# Designing a minibinder for a CENP-V/GFA domain protein

The target is a CENP-V/GFA domain-containing protein from Agaricineae.

Target sequence: MSSSSSSSSPKVRKGSCLCQAIKYEVTGEPITFRICHCGNCKKASGSSFMSNLFFTGKQIRILTGEDKMKFYPDRNTSSGHALNRHFCTECGSNVFLTPTSPQAIAKDVKIVTTGTLDDPFSTPVKAELFPEQKADWVVGIHVQPSKPKL

Starting binder: QPEPDMAEVERFAAEAERILERISDYDDPPAKRLKRAIQHFLHLVEFMGLTDAVFQRMKREIRALLREFERARQ

Folding the sequences together gives this model.
């Protein structure tokens, strides 16, 4: 189609773990940007929340260090399906999450932790998850209004 | 863990989306709480799935928050 040949290349963003053993690229725009306040995300990140950009697997390319990565299958989820929490075995950075629910598999969902992106990004936050568990001192998260895209 | 009736989940998700759109311009604390709860529920429906127990609990929470929102307008 002529529109698919319109010349503009999708934006490429680079990311890496703390020790640089894992390097990756994401291509194009994310599906959504979500902040999670649940206890599991707090423990996995060591922070008061986890900051997550959702992509399809085809948008993510691991350049180096895939052999340095393992995952923890976190089954304490809203559905009981595991959320696989991928981390660097050398430095402990949580780099990716891969949900295994039928809904996520159908959409080929792969999640990038925004702290491992090398550069800032402008995607607005679409939602906060588990907002009742949000720490009182966490302020300044601006959620995009819920108007339909169309 | 039992799966919910997905037809019921889809109907309630559609209802929640309509509420979210209708209240999008409100910014008081009851409105903020209701919007956050709806957005969280819709995320689970779209990406994570939910058990029937989680679905029923979130449905009750959203309805209670809707009543709080409505009371704030009296």
């Amino acid at each position: 189609m002529s529109s698919s040949s319109s010349s503009s290349s999708p934006k490429v963003r680079k990311g890496s773990c703390l020790c640089q053993a894992i390097k990756y690229e994401v291509t194009g725009e994310p599906i959504t940007f979500r902040i999670c306040h649940c206890g599991n995300c707090k423990k996995a990140s060591g922070s008061s929340f986890m900051s997550n950009l959702f992509f399809t697997g085809k948008q993510i390319r691991i350049l180096t260090g895939e052999d340095k990565m393992k995952f923890y299958p976190d089954r304490n989820t809203s559905s009981g399906h595991a959320l696989n929490r991928h981390f660097c075995t050398e430095c402990g950075s949580n780099v990716f999450l891969t949900p295994t629910s039928p809904q996520a598999i159908a959409k080929d969902v792969k999640i990038v932790t925004t702290g491992t992106l090398d550069d800032p990004f402008s995607t607005p936050v679409k939602a906060e998850l588990f907002p009742e568990q949000k720490a009182d001192w966490v302020v300044g998260i601006h959620v995009q209004p819920s108007k339909p895209k169309l | 863990q039992p799966e919910p009736d997905m037809a019921e989940v889809e109907r309630f998700a559609a209802e929640a989306e309509r509420i979210l759109e209708r209240i999008s311009d409100y910014d008081d604390p009851p409105a903020k709480r209701l919007k956050r709860a709806i957005q969280h529920f819709l995320h689970l429906v779209e990406f994570m799935g939910l058990t029937d127990a989680v679905f029923q609990r979130m449905k009750r929470e959203i309805r209670a928050l809707l009543r709080e929102f409505e009371r704030a307008r009296q």

Nothing here comes from a binding experiment: every structure and outcome is computed.

## Helix 2 and the loop after it

Do H to Y at position 40, L to H at 44 and G to Y at 49 compromise predicted binding relative to the starting binder?

Prediction: Yes, severely, so the starting binder remains the incumbent, the best design so far. Its H40 lies against the target's L129, F130 and P131 and hydrogen-bonds to the F130 backbone, while its L44 and G49 meet target S78. The mutant has no reliable pose, so no single substitution can be blamed.

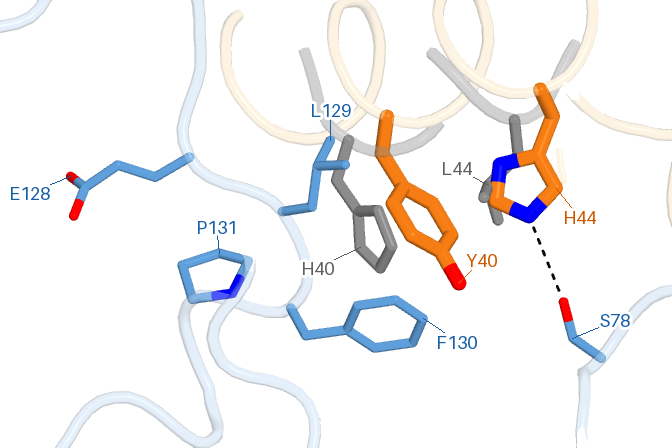
Substitutions H40Y and L44H near target S78 and L129 to P131, with old side chains gray, new ones orange and target residues blue. Only one of the repeated predictions is pictured each time, with dashes for its possible hydrogen bonds; the description keeps to bonds found in a majority of the models.

Suppose only G to V at position 49 is present. Is the binder expected to become poorer?

Prediction: Yes, far poorer, and the mutant is dropped. G49, in the loop after helix 2, hydrogen-bonds through its backbone to target S78; with valine, no convincing complex forms. The loop probably needs glycine's small size or unusual backbone freedom.

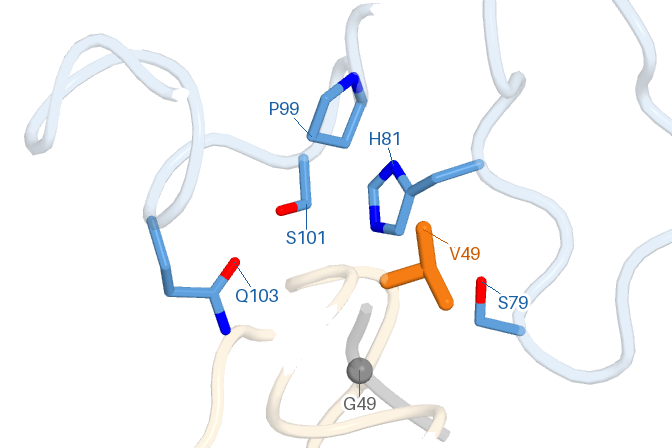
G49V near target S79, H81, S101 and Q103.

Which direction does modelled affinity move with H to L at position 40, F to N at 47 and G to Q at 49?

Prediction: Steeply downward, and the incumbent stays. Binder F47 covers target I31, T32, F54, K107 and V109, a largely nonpolar patch that should suit asparagine poorly. The pose is uncertain, however, and losing G49 could be enough to explain the result.

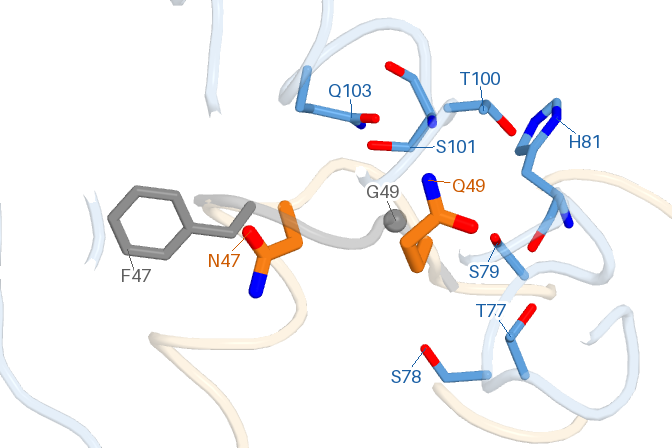
F47N and G49Q, laid onto the earlier pose, near target S78, S79, H81 and S101.

Does Q to E at position 39 compromise predicted binding?

Prediction: No, it roughly matches the incumbent and is not adopted. Both side chains hydrogen-bond from helix 2 to target S146, so the added charge seems to matter little.

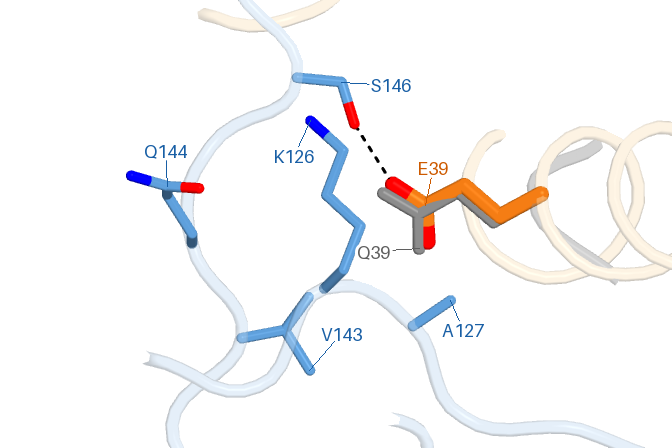
Q39E near target K126, Q144 and S146.

Suppose D to G at position 25, E to Q at 46 and L to T at 50 are present. Is a poorer binder expected?

Prediction: No, a far better one, which becomes the incumbent. Positions 46 and 50 previously only grazed the target; now Q46 makes a backbone hydrogen bond with target K107, and T50 with target H81 and Q103. Position 25 has no lasting contact either way.

The whole pose shifts. Binder E3 and M6 reach the target's P102–Q103 segment, while L20 leaves target S146 and H40 leaves target L129 and P131. The gain may reflect this reseating, and no substitution earns the credit alone.

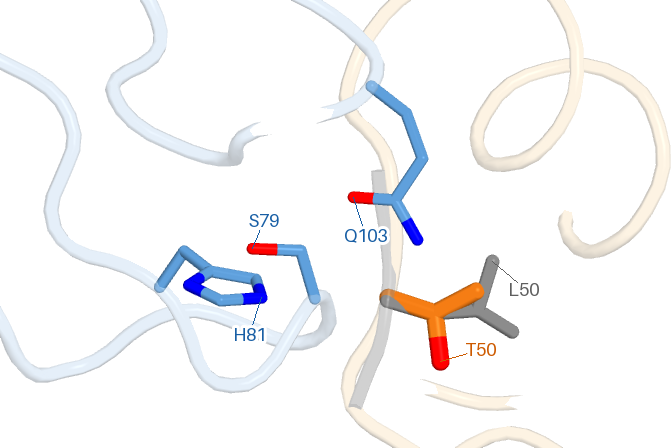
L50T near target S79, H81 and Q103, with the old binder laid onto the new pose.

Where does modelled affinity move with H to N at position 40, M to E at 48 and T to V at 50?

Prediction: Downward, so the mutant is set aside. H40 now hydrogen-bonds to target S78 and rests on F130, whereas asparagine only brushes the surface. Glutamate keeps M48's backbone bond to target S101 but loses its packing on L83 and P99, plausibly a poor place for charge. V50 retains the bond to target Q103 but not H81.

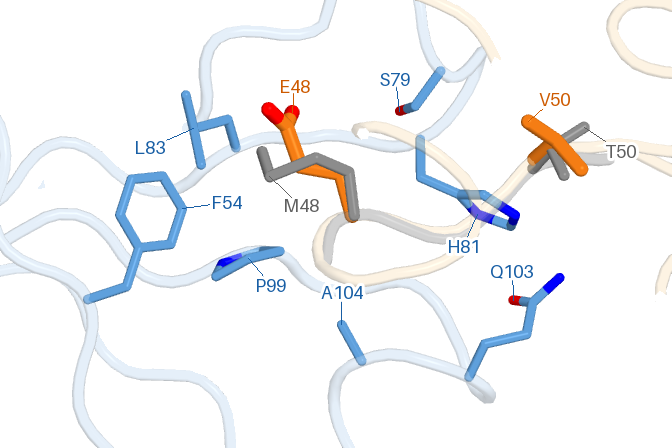
M48E and T50V near target H81, L83, P99 and Q103.

## The ends of helix 2

Do M to R at position 6, R to E at 36 and V to S at 54 compromise predicted binding?

Prediction: Yes, greatly, and none is kept. In helix 1, arginine loses M6's contact with target Q103. E36 keeps target P131 and gains a hydrogen bond to the E132 backbone, though this brings two acids together. In helix 3, S54 adds bonds to the backbone of target S78 and S79. Meanwhile, binder H40 and T50 lose their bonds to target S78 and H81. New hydrogen bonds do not guarantee a better design.

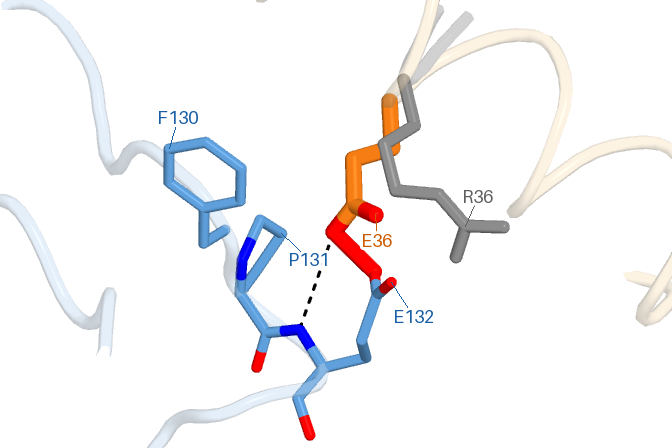
R36E beside target F130, P131 and E132.

Suppose Q to Y at position 46 is present. Is the binder expected to become poorer?

Prediction: No, better, and this mutant is the new incumbent. Tyrosine preserves the backbone bond to target K107 and adds packing on P148 in the target's C-terminal tail. Aromatic rings sit well against proline, which may outweigh binder T50 losing its bond to target H81.

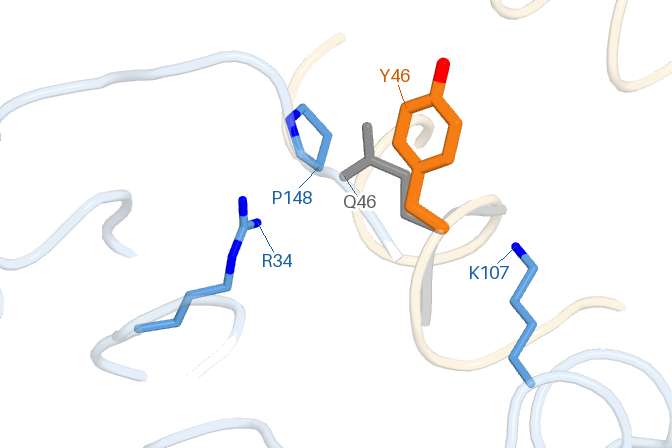
Q46Y among target R34, K107 and P148.

Which way does modelled affinity move with Y to L at position 46?

Prediction: It stays about level, and Y46 is retained. Leucine keeps the bond to target K107 and meets L150 instead of P148. Nonpolar contact with the tail therefore seems to matter more than the ring itself.

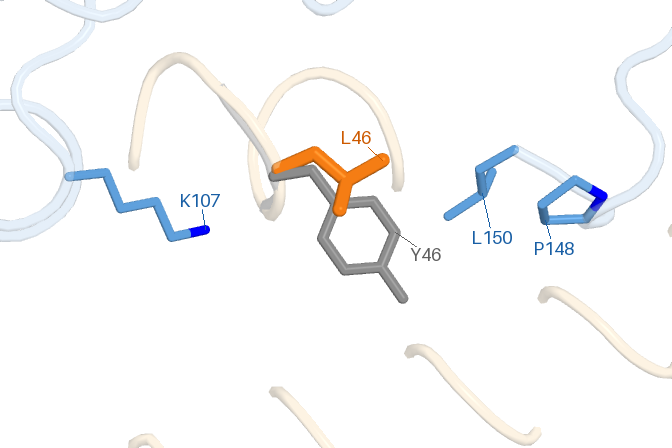
Y46L near target K107, P148 and L150.

## The binder's N-terminus and the central helix

Do E to D at position 3, P to E at 4 and E to R at 17 compromise predicted binding?

Prediction: Yes, and the incumbent stands. E3 touches target P102 and hydrogen-bonds to Q103, which the shorter aspartate may struggle to reach. The faint contacts of P4 with target Q103 and E17 with target K147 also vanish. Binder Y46 and T50 gain contacts, apparently without compensating.

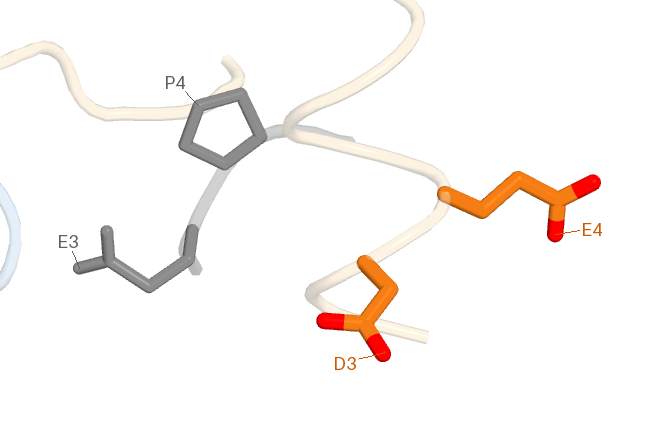
E3D and P4E, with the old binder laid onto the new pose and no target residue close enough to draw.

Suppose E to D at position 3, E to Y at 17 and F to Y at 47 are present. Is a poorer binder expected?

Prediction: Yes, so they are discarded. D3 only skims target P102 and Q103, although Y17 gains packing on target K147 and P148. Y47 hydrogen-bonds to the target's K149 backbone but gives up phenylalanine's contacts with I31 and L150. Its hydroxyl may disturb that nonpolar fit, though the cause is not isolated.

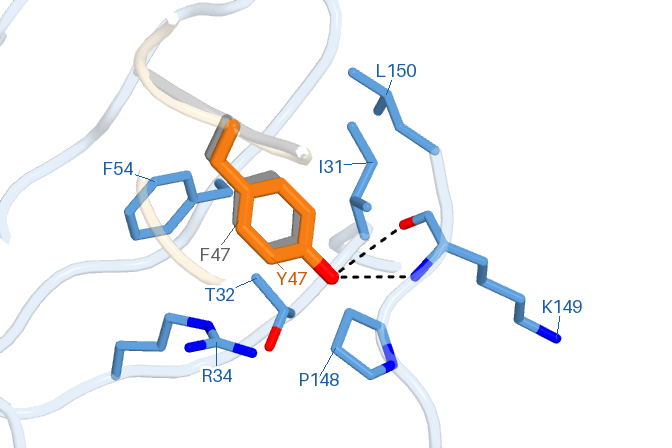
F47Y among target I31, T32, R34, F54, K149 and L150.

Which direction does modelled affinity take with E to W at position 3, L to I at 44 and F to Y at 47?

Prediction: Sharply downward, leaving the incumbent in place. The substitutions alter the residues facing target P102 and Q103, S79, and the F54 patch, respectively. Isoleucine's branching could strain helix 2, but without a dependable pose that remains a guess.

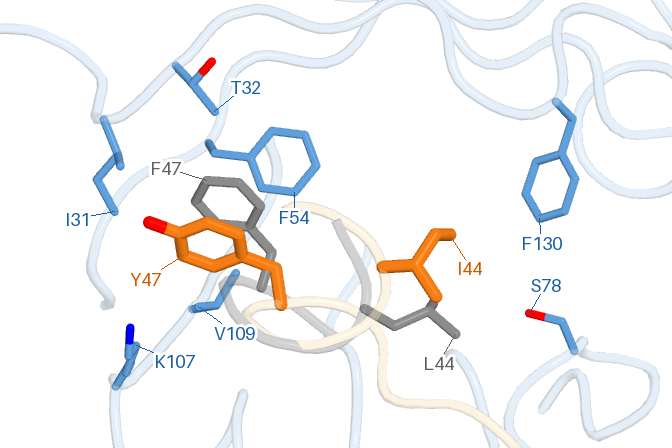
F47Y and L44I near target I31, F54, S78 and F130.

Do E to Y at position 3, V to D at 45 and V to A at 54 compromise predicted binding?

Prediction: Yes, heavily, and the mutant is rejected with no trustworthy pose. In the incumbent, V45 makes a backbone bond with target K107 and V54 leans on target S79. Aspartate favors helices poorly and alanine offers less packing, so either might contribute, as might replacing E3.

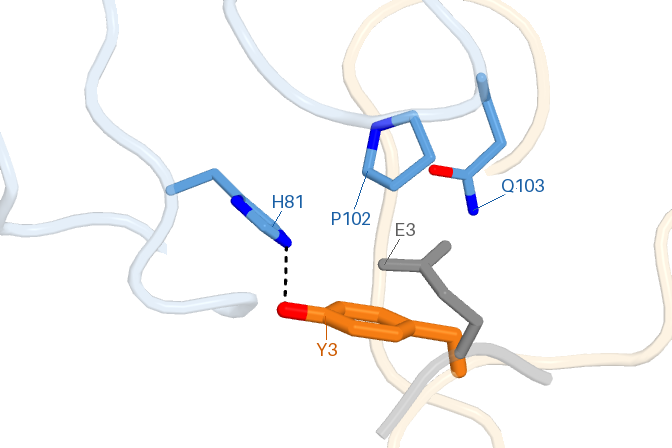
E3Y near target H81, P102 and Q103.

## Along the target's tail and the F130 segment

Suppose E to D at position 21, R to Y at 36 and Q to I at 39 are present. Is the binder expected to become poorer?

Prediction: No, better, and all three enter the incumbent. Positions 21 and 39 had no persistent contact in this pose. Now D21, in helix 1, forms a salt bridge with target K147, and I39 lies against target P148. Y36 extends arginine's contact with target P131 to E132. Matching charge to lysine and nonpolar surface to proline is a plausible shared explanation.

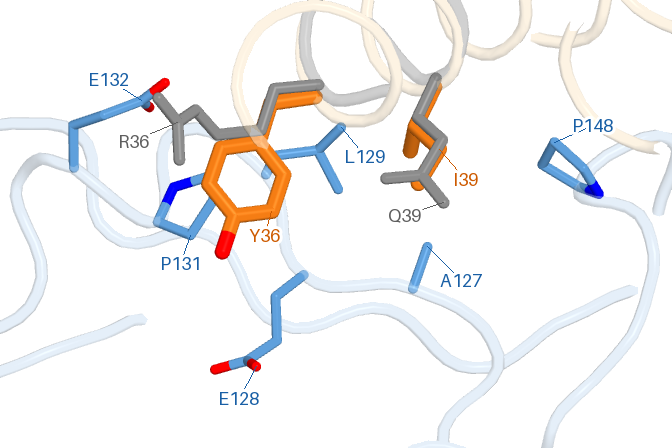
R36Y and Q39I near target P131, E132 and P148.

Where does modelled affinity go with E to I at position 17, H to R at 40 and V to I at 54?

Prediction: Downward, so none carries forward. I17 trades the incumbent's salt bridge with target K149 for packing on P148. R40 gains a salt bridge with target E132 but loses the bond to S78, and I54 has only glancing contact around target S79. Binder D21 and I39 also release the tail, which may explain the decline.

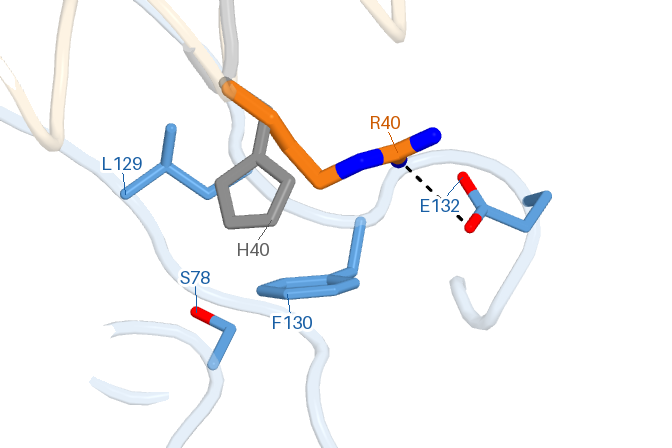
H40R near target S78, F130 and E132.

## Around the target's P99 to K107 segment

Does E to H at position 3 compromise predicted binding?

Prediction: No, it is about equal, and E3 stays. Glutamate here rests on target P102, while histidine touches both P102 and Q103. A negative charge appears unnecessary.

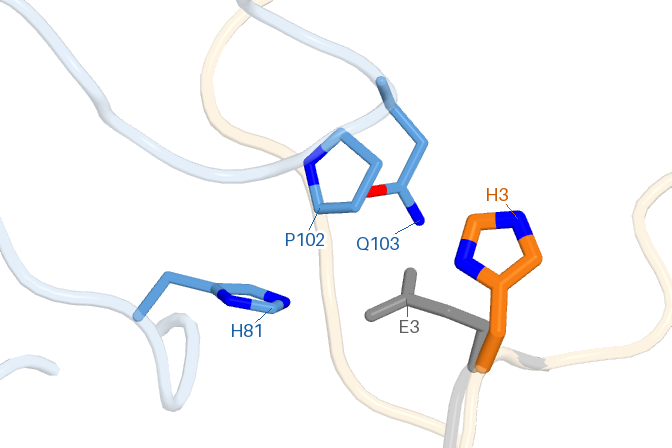
E3H near target H81, P102 and Q103.

Suppose H to R at position 40, Y to E at 46 and M to D at 48 are present. Is a poorer binder expected?

Prediction: Yes, and the incumbent holds. R40 again exchanges target S78 for E132. Both acids preserve backbone bonds, but E46 loses packing on target K149, and D48 on target L83, P99 and I111. Binder D21 and I39 again lose the tail. Charged side chains seem poor replacements for this packing.

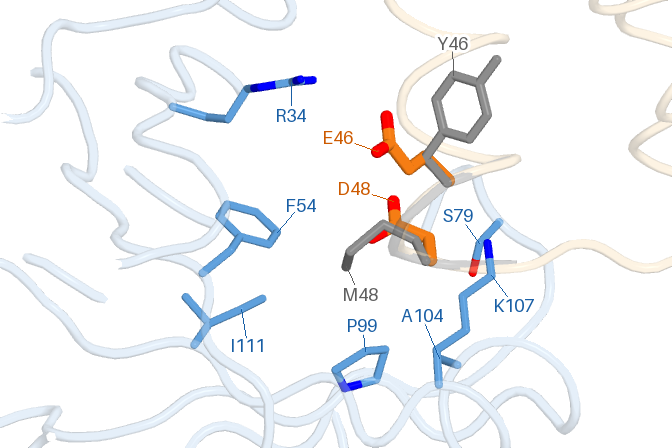
M48D and Y46E near target F54, P99, K107 and I111.

Which direction does modelled affinity move with E to N at position 3, E to L at 17 and G to A at 49?

Prediction: Far downward, with no credible pose, and the mutant is dropped. Leucine cannot make E17's salt bridge with target K149, and asparagine shortens the side chain facing target P102. G49 only brushes the target, yet every mutant replacing it fares much worse, suggesting that it shapes the loop.

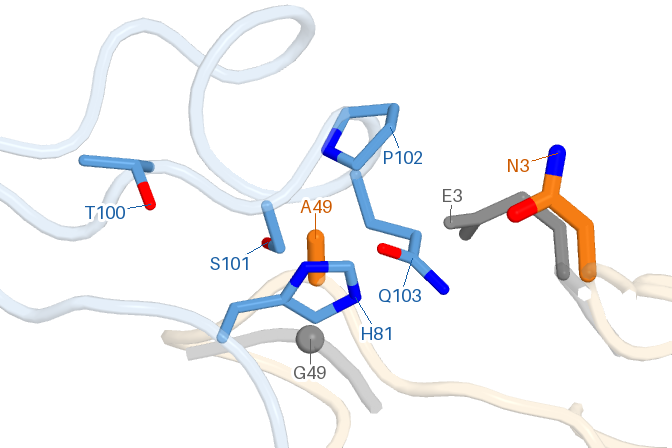
G49A and E3N, laid onto the earlier pose, near target H81, S101, P102 and Q103.

## What the target wants from a binder

The best design carries D21, G25, Y36, I39, Y46 and T50. It has a confidently modelled interface and is predicted to bind far better than the starting binder.

Final binder: QPEPDMAEVERFAAEAERILDRISGYDDPPAKRLKYAIIHFLHLVYFMGTTDAVFQRMKREIRALLREFERARQ

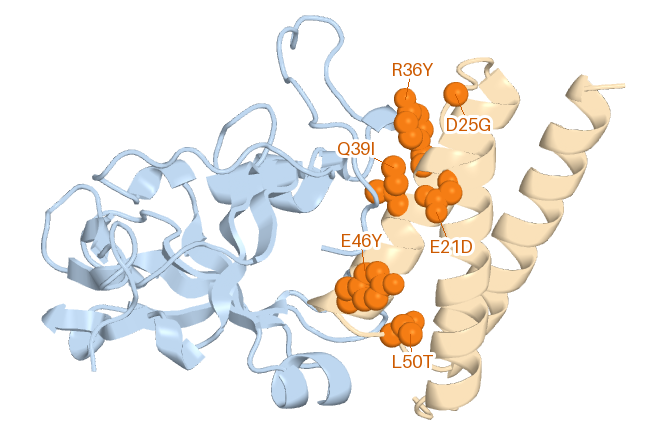
The final complex, with the target pale blue, the binder pale orange and side chains that differ from the start as orange spheres.

The predictions favor a nonpolar center on helix 2, with F47 against target I31, F54 and L150, and M48 against target L83, P99 and I111. Beside them, binder H40 hydrogen-bonds to target S78, and the untested H43 to target R34. The following loop favors G49, with T50 and T51 making backbone bonds to target Q103 and S79.

Along the target's tail, the predictions favor tyrosine or leucine at binder position 46. The best design also places I39 on target P148, acids at 17 and 21 opposite target K149 and K147, and Y36 on target P131, though these are never tested singly.

The clearest thing to avoid is replacing G49. Mutants with an acid at 48, aspartate at 3, or a replacement for H40, F47 or V54 are also predicted to bind less well, but always in combination, so those warnings are less certain.